Changes to an antibody Fv against a Streptomyces PqqD family protein

The binder covered a surface of the Streptomyces PqqD family protein where a strand ran through a short loop into a helix, with another helix alongside. This surface offered exposed backbone for hydrogen bonding next to a largely hydrophobic patch. All structures and binding outcomes here were computed predictions, and none was measured.

Target sequence: MPLLQLTERTAFDPADGAGILLGGSQGDYFELNPVATLMLQAALRYDTAEEAVSHLRERIDASEDTLREGLADLTAQLAEKRLAEPGRTPTSSS

Starting Fv: VH: QVQLVQSGAEVKKPGASVKVSCKAFGYTFTFFAIHWVRQAPGQGLEWVGWIDTGYDLTKYAQKFQGRVTMTRDTSISTAYMELSRLRSDDTAVYYCARDLDGIWLGWMAVWGQGTMVTVSS VL: DIQMTQSPSSVSASVGDRVTIACRASQDIRNRLNWYQQRPGKAPQLLIYAGDYRLSGVPSRFSGSGSGTDFTLTINSLQPEDFATYYCQQYLGMRSTFGGGTKLEIK

Here is the predicted structure of the unmutated complex.
């Protein structure tokens, strides 16, 4: 389960370094800056913040704590626009 | 407080180069793109390009491709724009500008004070 | 490059008037349009982004509308501090183009 999942009607194109989101409540286009594009790609791919941050530190000149804050801000803003939601914690209740 | 402080005015001869600096304060420099926009005396705004300071990716307006170079030094939170082979019609105030937040691109919300570059023979 | 045609180039108006400024793109830019205010001798200031979203702290008398190729900035009940030059800016494809500007002068 990755850190983030796009909402059902949302599409993401990372382009050549600066990505585009299409969707949300109004079907709008959203241009991401290059750092936010990398962070979203990592959040869609990796299951833990530790893995995502480890990957991002190889590409972005920022501290581990700064990257964690950046991922949290990205998550909050995408959720507010209904473009993404946090990945669900796996459950085994039965 | 968030602000951008630019280097002082420059006077150059045609054919020379100029390098304008833009020092950032009060925010995480590497999370925001810096745009460069110029304005000739009595004229409108003209976008020159942007640099992403965290990933060091650039995009330039077609008109400036081959004459402009944007760089940054993250250790001192400073972006630079260098324009070469100057002509008299490059005389303008050059602004740096930061996007509204560290996610979205194209919303130039925070501006430097401007740097006057005069190119005269 | 996407061309932005802004009209009128200047307008004279009185305090209390309603002013409408138009901006036309050479191709469909969806909602990728911002509006800026520039007072004489000052750097520009962002007013409206993504077509119709007003930046926090911008008075409600400013509003943006339109999508596609045709956009407007409307100032209701003009105030003395609104006399400035206004620019539209498209940013589709991470490349920006400004309109030529509209100078709003006091009558």
């Amino acid at each position: 389960m990755p850190l983030l999942q796009l909402t059902e009607r949302t599409a993401f194109d990372p382009a050549d370094g600066a990505g585009i989101l299409l969707g949300g409540s109004q079907g709008d286009y959203f241009e991401l800056n290059p750092v936010a594009t990398l962070m979203l790609q990592a959040a869609l791919r990796y299951d833990t913040a530790e893995e995502a941050v480890s990957h991002l530190r190889e590409r972005i000149d920022a501290s581990e704590d700064t990257l964690r804050e950046g991922l949290a801000d990205l998550t909050a803003q995408l959720a507010e626009k209904r473009l993404a939601e946090p990945g669900r914690t796996p459950t085994s209740s039965s | 407080q968030v602000q951008l402080v630019q280097s002082g005015a420059e006077v150059k001869k045609p054919g020379a180069s100029v390098k304008v600096s833009c020092k950032a304060f009060g925010y995480t420099f590497t999370f925001f793109a810096i745009h460069w926009v110029r304005q000739a005396p009595g004229q409108g705004l003209e976008w020159v390009g942007w640099i992403d300071t965290g990933y060091d990716l650039t995009k330039y307006a077609q008109k400036f491709q081959g004459r402009v170079t944007m760089t940054r030094d993250t250790s001192i939170s400073t972006a630079y724009m260098e324009l070469s082979r100057l002509r008299s019609d490059d005389t303008a105030v050059y602004y740096c500008a930061r996007d509204l937040d560290g996610i979205w691109l194209g919303w130039m919300a925070v501006w430097g004070q401007g740097t006057m570059v005069t190119v005269s023979s | 490059d996407i061309q932005m045609t802004q009209s009128p180039s200047s307008v004279s108006a009185s305090v209390g008037d309603r002013v409408t400024i138009a901006c036309r793109a050479s191709q469909d830019i969806r909602n990728r349009l911002n509006w800026y205010q520039q007072r004489p001798g000052k750097a520009p200031q962002l007013l409206i982004y993504a077509g119709d979203y007003r930046l926090s702290g911008v008075p409600s008398r400013f509003s943006g509308s339109g999508s596609g190729t045709d956009f407007t900035l409307t100032i209701n009940s003009l105030q003395p501090e609104d006399f400035a030059t206004y620019y539209c800016q498209q940013y589709l494809g991470m490349r920006s183009t400004f309109g030529g500007g509209t100078k709003l002068e006091i009558k």

Numbering is sequential along each chain, not by an antibody scheme. Binder residues carry VH or VL, and all others belong to the target.

At the start, VH F31, VH I103 and VH W104 lay against the target helices, while the backbone of CDR-H3 hydrogen-bonded to target E31 and N33. CDR-H2 gathered around target P34, and VL reached the strand at target Y29 and E31. Each design was made from the baseline, the best design up to that point, and compared with it.

1. In this model, G to A at VH position 54, L to I at VH position 105 and R to K at VL position 30 appeared to leave the binder worse at binding the target. VH G54 had grazed target V35 and R59 to D61, VH L105 had paired with the E31 backbone, and VL R30 had hydrogen-bonded to Y29. The new complex could not be placed reliably, and no single change could be blamed. The baseline stayed.

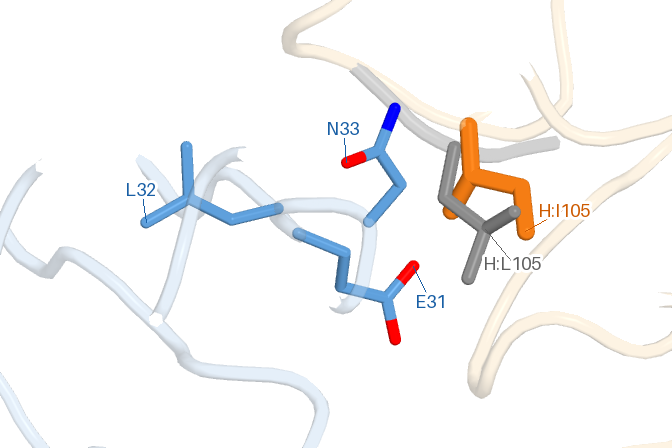
L to I at VH position 105, with the old side chain gray, the new one orange and target E31, L32 and N33 blue. Each close-up shows one of several predicted models, with close polar atoms joined by dashes; the description keeps to bonds found in a majority of the models.

2. From what the model said, D to W at VH position 52 likely diminished binding. The aspartate had rested against target P34, where a bulky indole may not have fitted, though the new arrangement was too uncertain to confirm this. The change was dropped.

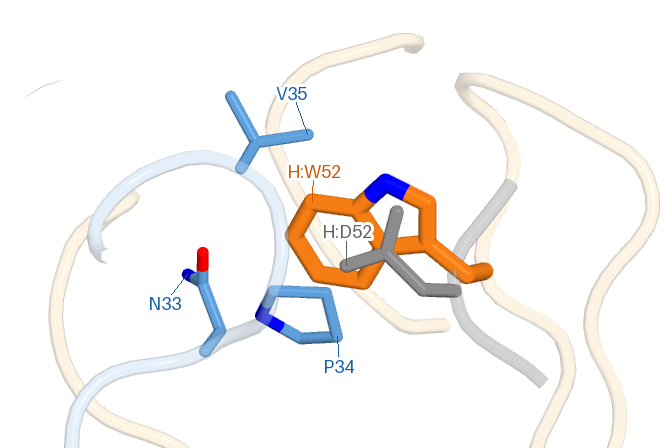
D to W at VH position 52, with target N33, P34 and V35.

3. In the design with G to P at VH position 54 and I to L at VH position 103, predicted recognition of the target was poorer. VH I103 had contacted target A36, L74 and Q77, and no dependable structure emerged to show what leucine did. Proline may have distorted CDR-H2, but the two effects were not separable. Neither change was kept.

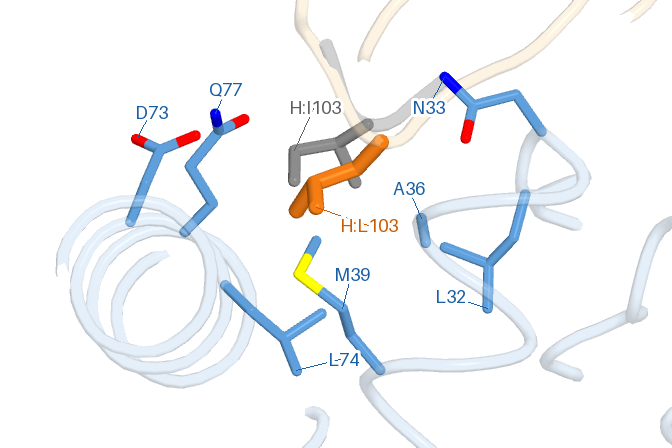
I to L at VH position 103, with target N33, A36, L74 and Q77.

4. Under T to Y at position 30, G to V at position 54 and L to E at position 57, all in VH, predicted affinity moved downward. The first two added bulk near target V35 and D61, and the third put a charge where leucine had met G17 and P34. With the binding geometry unresolved, any of them could have been responsible. The baseline stood.

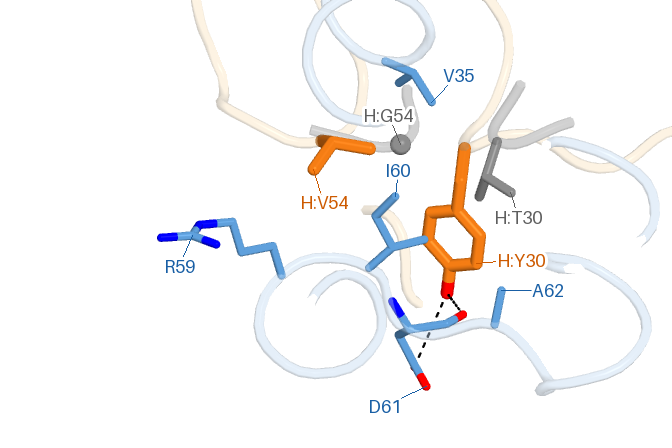
T to Y at VH position 30 and G to V at VH position 54, with target V35, I60, D61 and A62.

5. D to W at VH position 52 with L to R at VH position 57 weakened predicted binding. Both original residues had touched target P34, and their larger replacements gave no trustworthy placement. Arginine evidently did not rescue the tryptophan of design 2, and both were discarded.

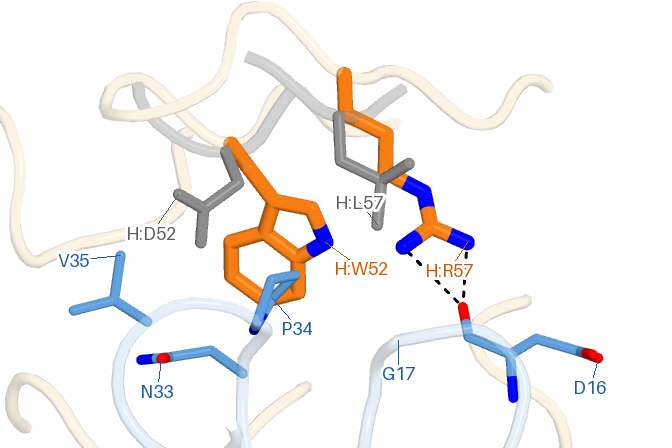
D to W at VH position 52 and L to R at VH position 57, with target G17, P34 and V35.

6. In this model, L to P at VH position 105 and R to Y at VL position 30 appeared to make the Fv a worse binder. The new contacts were uncertain. Proline lacks a backbone NH and could have disrupted the pairing of VH L105 with target E31, although the VL contact with target Y29 was also at stake. The baseline held.

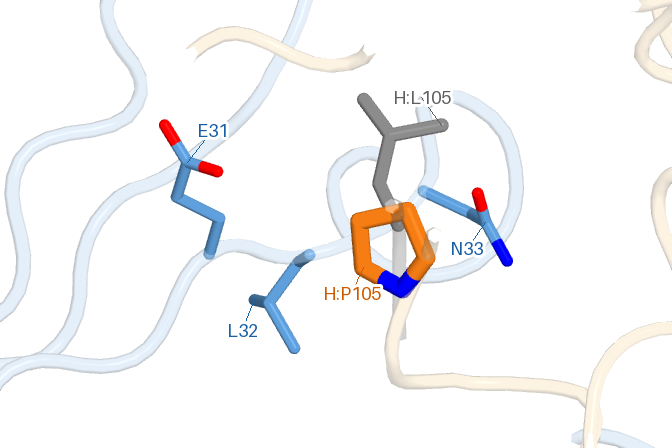
L to P at VH position 105, with target E31, L32 and N33.

7. From what the model said, Y to T at VH position 55 likely enhanced binding, and by a large margin. Tyrosine had lain against target P34 and L38, whereas threonine met P34 and V35. A short, branched side chain probably fitted the start of this helix better than a long aromatic one. This design became the baseline.

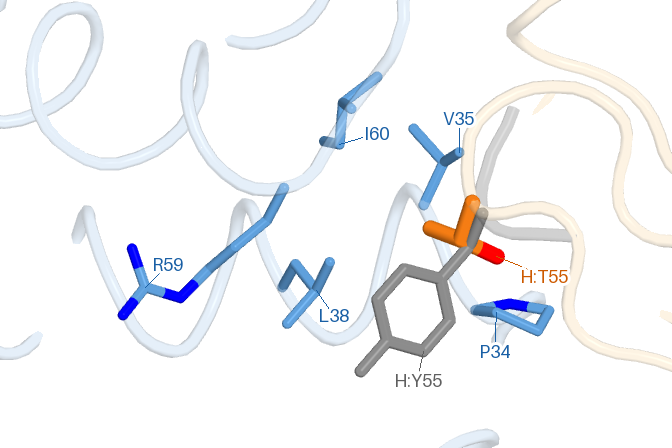
Y to T at VH position 55, with target P34, V35 and L38.

8. With D to M at VH position 101, predicted recognition was poorer. Both residues only brushed target Q77, and VH D52 even gained a hydrogen bond to the target V35 backbone. The contacts did not explain the decline, and the aspartate was retained.

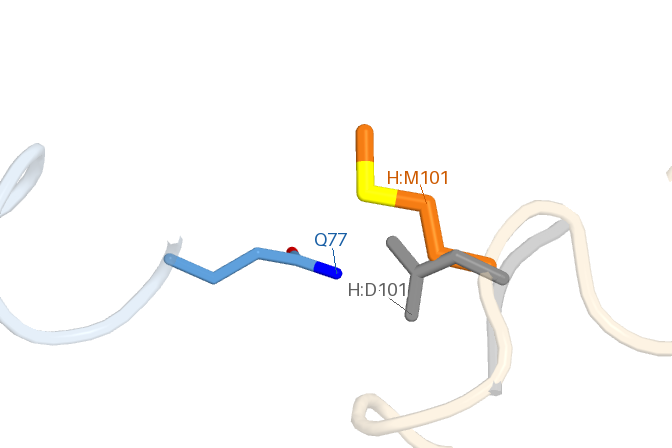
D to M at VH position 101, with target Q77.

9. Under T to Y at VH position 55, R to N at VL position 32 and L to N at VL position 92, computed affinity moved downward. VH Y55 returned to target L38, undoing design 7. VL N32 still touched target Y29 but lost the salt bridge to E31, and VL N92 made only glancing contact. The reversal and the lost charge pair plausibly outweighed gains elsewhere, such as VH W107 meeting target F30. Nothing was carried forward.

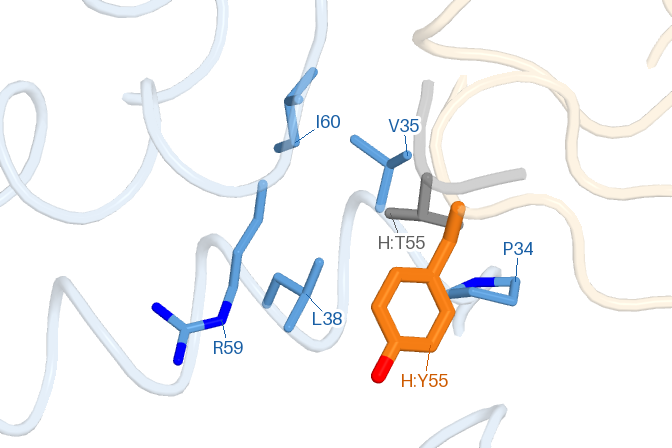
T to Y at VH position 55, with target P34, V35 and L38.

10. T to F at VH position 30 with I to S at VH position 103 greatly weakened predicted binding. VH F30 gained contact with target I60, A62 and T66. VH S103 kept the backbone bond to target N33 but gave up A36, D73, L74 and Q77. Leaving that patch uncovered seemed the likelier cause, though it was not tested alone. Both changes were dropped.

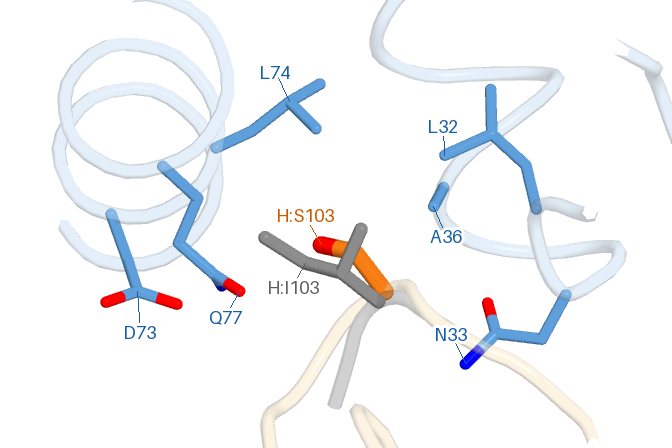
I to S at VH position 103, with target A36, D73, L74 and Q77.

11. In this model, R to K at VL position 30 appeared to leave binding about the same. Lysine leaned on target Y29 as arginine had, suggesting that the guanidinium group was dispensable. VH I103 lost contact with target D73 at no evident cost. The baseline kept arginine.

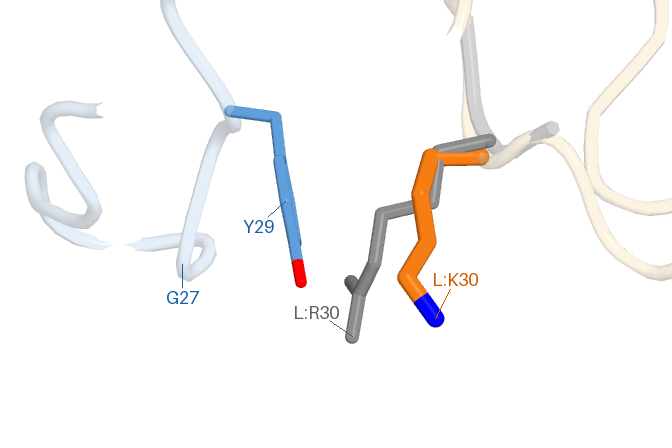
R to K at VL position 30, with target G27 and Y29.

12. From what the model said, G to R at VL position 93 likely had little effect on binding. A faint contact with target E31 became a hydrogen bond, but through the binder's backbone, and the new charge formed no salt bridge. VH I103 again lost target D73. The change was not adopted.

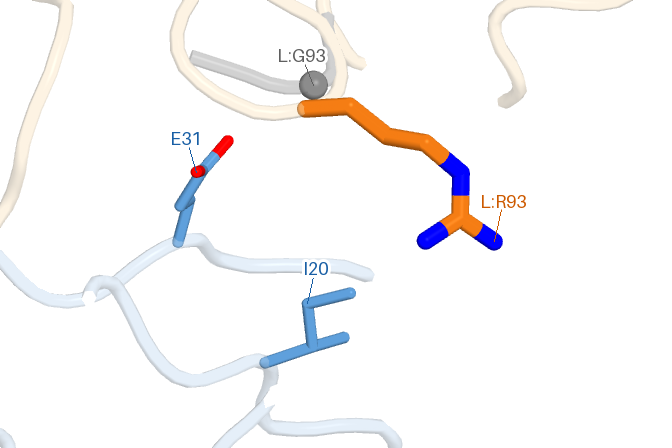
G to R at VL position 93, with target I20 and E31.

13. In the design with T to S at position 30, I to F at position 103 and L to I at position 105, all in VH, predicted recognition was better. VH S30 hydrogen-bonded to the target D61 backbone. VH F103 left target Q77 but reached M39 and G70, perhaps filling the space between the helices more fully, while VH I105 preserved leucine's contacts. Elsewhere, VH D52 gained a hydrogen bond to target V35, VH G102 lost its bond to N33, and VH L57 left G17. Credit could not be divided, and all three changes entered the baseline.

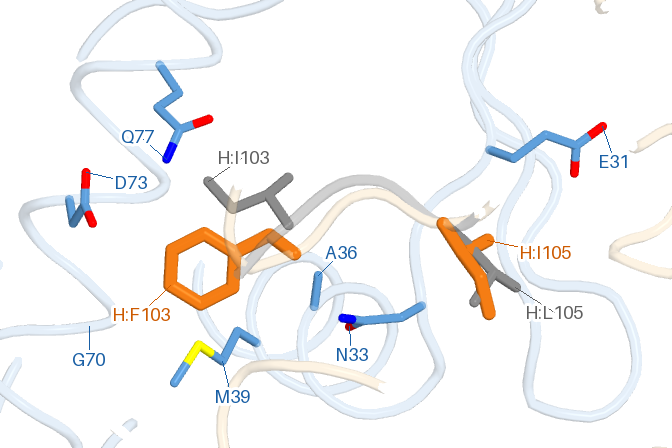
I to F at VH position 103 and L to I at VH position 105, with target E31, N33, M39 and G70.

14. Under D to Y at VH position 52, predicted affinity moved sharply downward. Aspartate had touched target P34 and bonded to the V35 backbone, whereas tyrosine yielded no credible complex. A small carboxylate suits the exposed NH groups at the start of a helix, and an aromatic ring probably crowded the site, as suspected in design 2. VH D52 stayed.

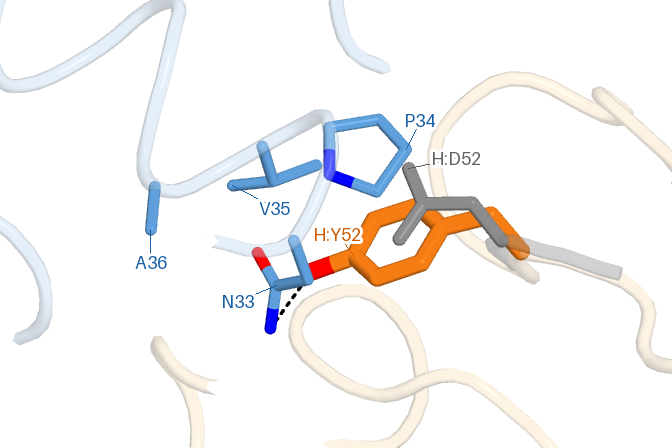
D to Y at VH position 52, with target N33, P34, V35 and A36.

15. R to W at VL position 30 had essentially no effect on predicted binding. Tryptophan lay against target Y29, as arginine and lysine had, so this contact seemed not to depend on charge. The baseline was unchanged.

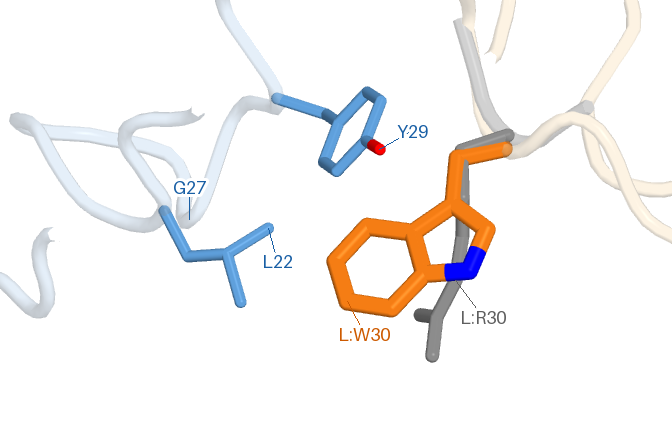
R to W at VL position 30, with target L22, G27 and Y29.

16. In this model, G to I at VH position 54, F to Q at VH position 103 and G to N at VL position 93 appeared to leave the binder far worse at binding. In the baseline, VH G54 had a backbone bond to target D61, VH F103 covered the hydrophobic patch, and VL G93 skimmed E31. Bulk at the first site or polarity at the second may have hurt, but no reliable structure showed which. None was kept.

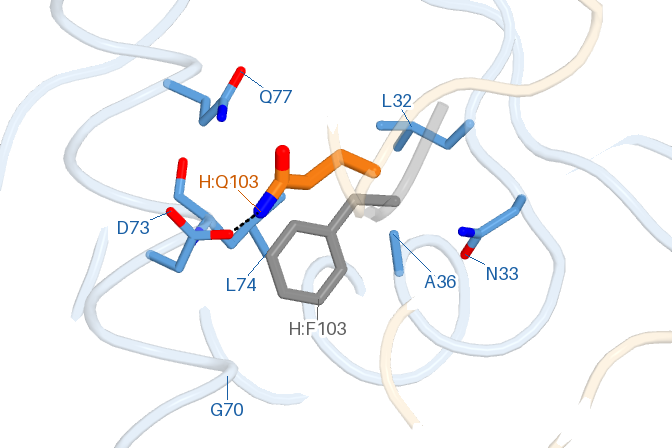
F to Q at VH position 103, with target A36, G70, D73 and L74.

17. From what the model said, A to L at VH position 33 with G to I at VH position 106 likely enhanced binding. VH L33 settled against target N33, which alanine had scarcely reached. VH I106 made no lasting target contact, though it may have steadied CDR-H3. VH I105 gained target L32 and VL R32 bonded to the Y29 backbone, while VH D52 lost its V35 bond and VL Y91 left E31. The two changes, untested separately, joined the baseline.

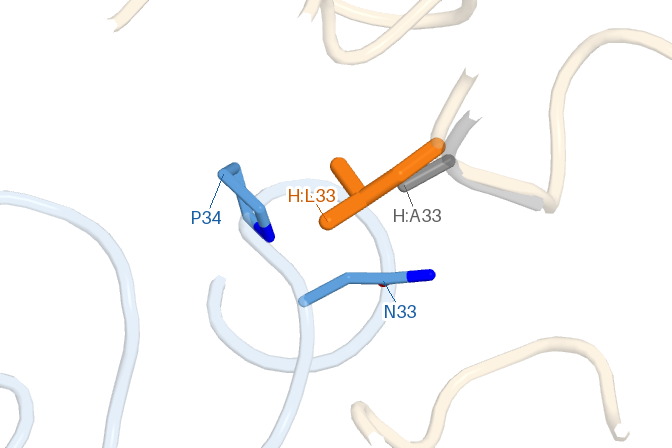
A to L at VH position 33, with target N33 and P34.

18. With D to G at position 56, L to I at position 57 and W to I at position 104, all in VH, predicted recognition was about the same. VH position 56 remained clear of the target, and VH I57 kept target P34. VH I104 held target F30 and K81 but lost L21, L32, L78 and the Q77 hydrogen bond. VH R72 also lost its salt bridge to target D61, while VH D52 regained its V35 bond. The contacts did not clearly explain why the losses cost so little. The baseline stood.

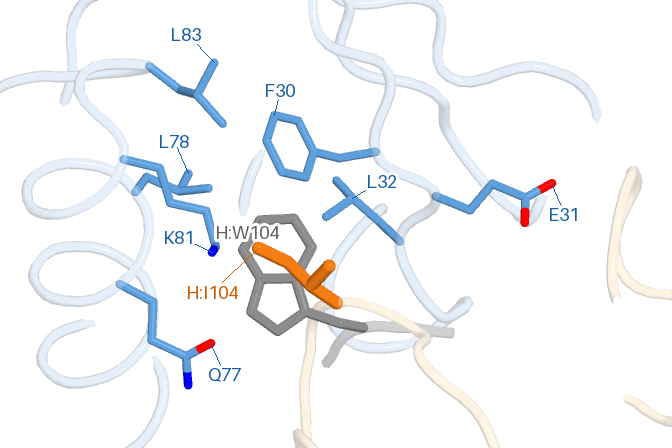
W to I at VH position 104, with target F30, L32, Q77, L78 and K81.

Design 17 was the best overall, with a confidently modelled interface and far better predicted binding than the start. It carried VH S30, VH L33, VH T55, VH F103, VH I105 and VH I106, with VL unchanged.

Final Fv: VH: QVQLVQSGAEVKKPGASVKVSCKAFGYTFSFFLIHWVRQAPGQGLEWVGWIDTGTDLTKYAQKFQGRVTMTRDTSISTAYMELSRLRSDDTAVYYCARDLDGFWIIWMAVWGQGTMVTVSS VL: DIQMTQSPSSVSASVGDRVTIACRASQDIRNRLNWYQQRPGKAPQLLIYAGDYRLSGVPSRFSGSGSGTDFTLTINSLQPEDFATYYCQQYLGMRSTFGGGTKLEIK

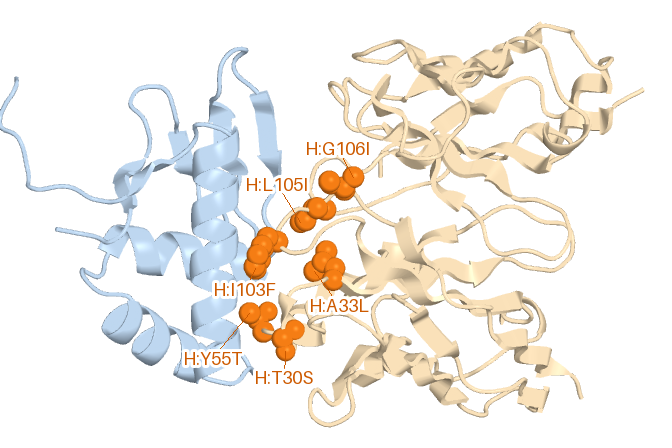
The whole final complex, with the target pale blue, the binder pale orange and side chains that differ from the start as orange spheres.

The predictions favored hydrophobic cover of the target helices by VH F31 and VH F103, anchored by backbone bonds from VH positions 103 and 105 to target N33 and E31. Around target P34 and V35 they favored compact side chains: aspartate at VH position 52 and threonine at VH position 55, the only gain traced to a single change. Support for VH S30, VH L33, VH F103, VH I105 and VH I106 came only from combined changes, as did the case for keeping VH G54 beside target D61 and the positive VL R32 opposite target E31. VL position 30 accepted varied long side chains, and VH position 104 tolerated isoleucine alongside other changes.

The predictions most clearly disfavored aromatic bulk at VH positions 52 and 55, and also went against methionine at VH position 101. With less certainty, since other changes came along, they argued against replacing VH G54, putting a polar residue at VH position 103, or placing proline at VH position 105.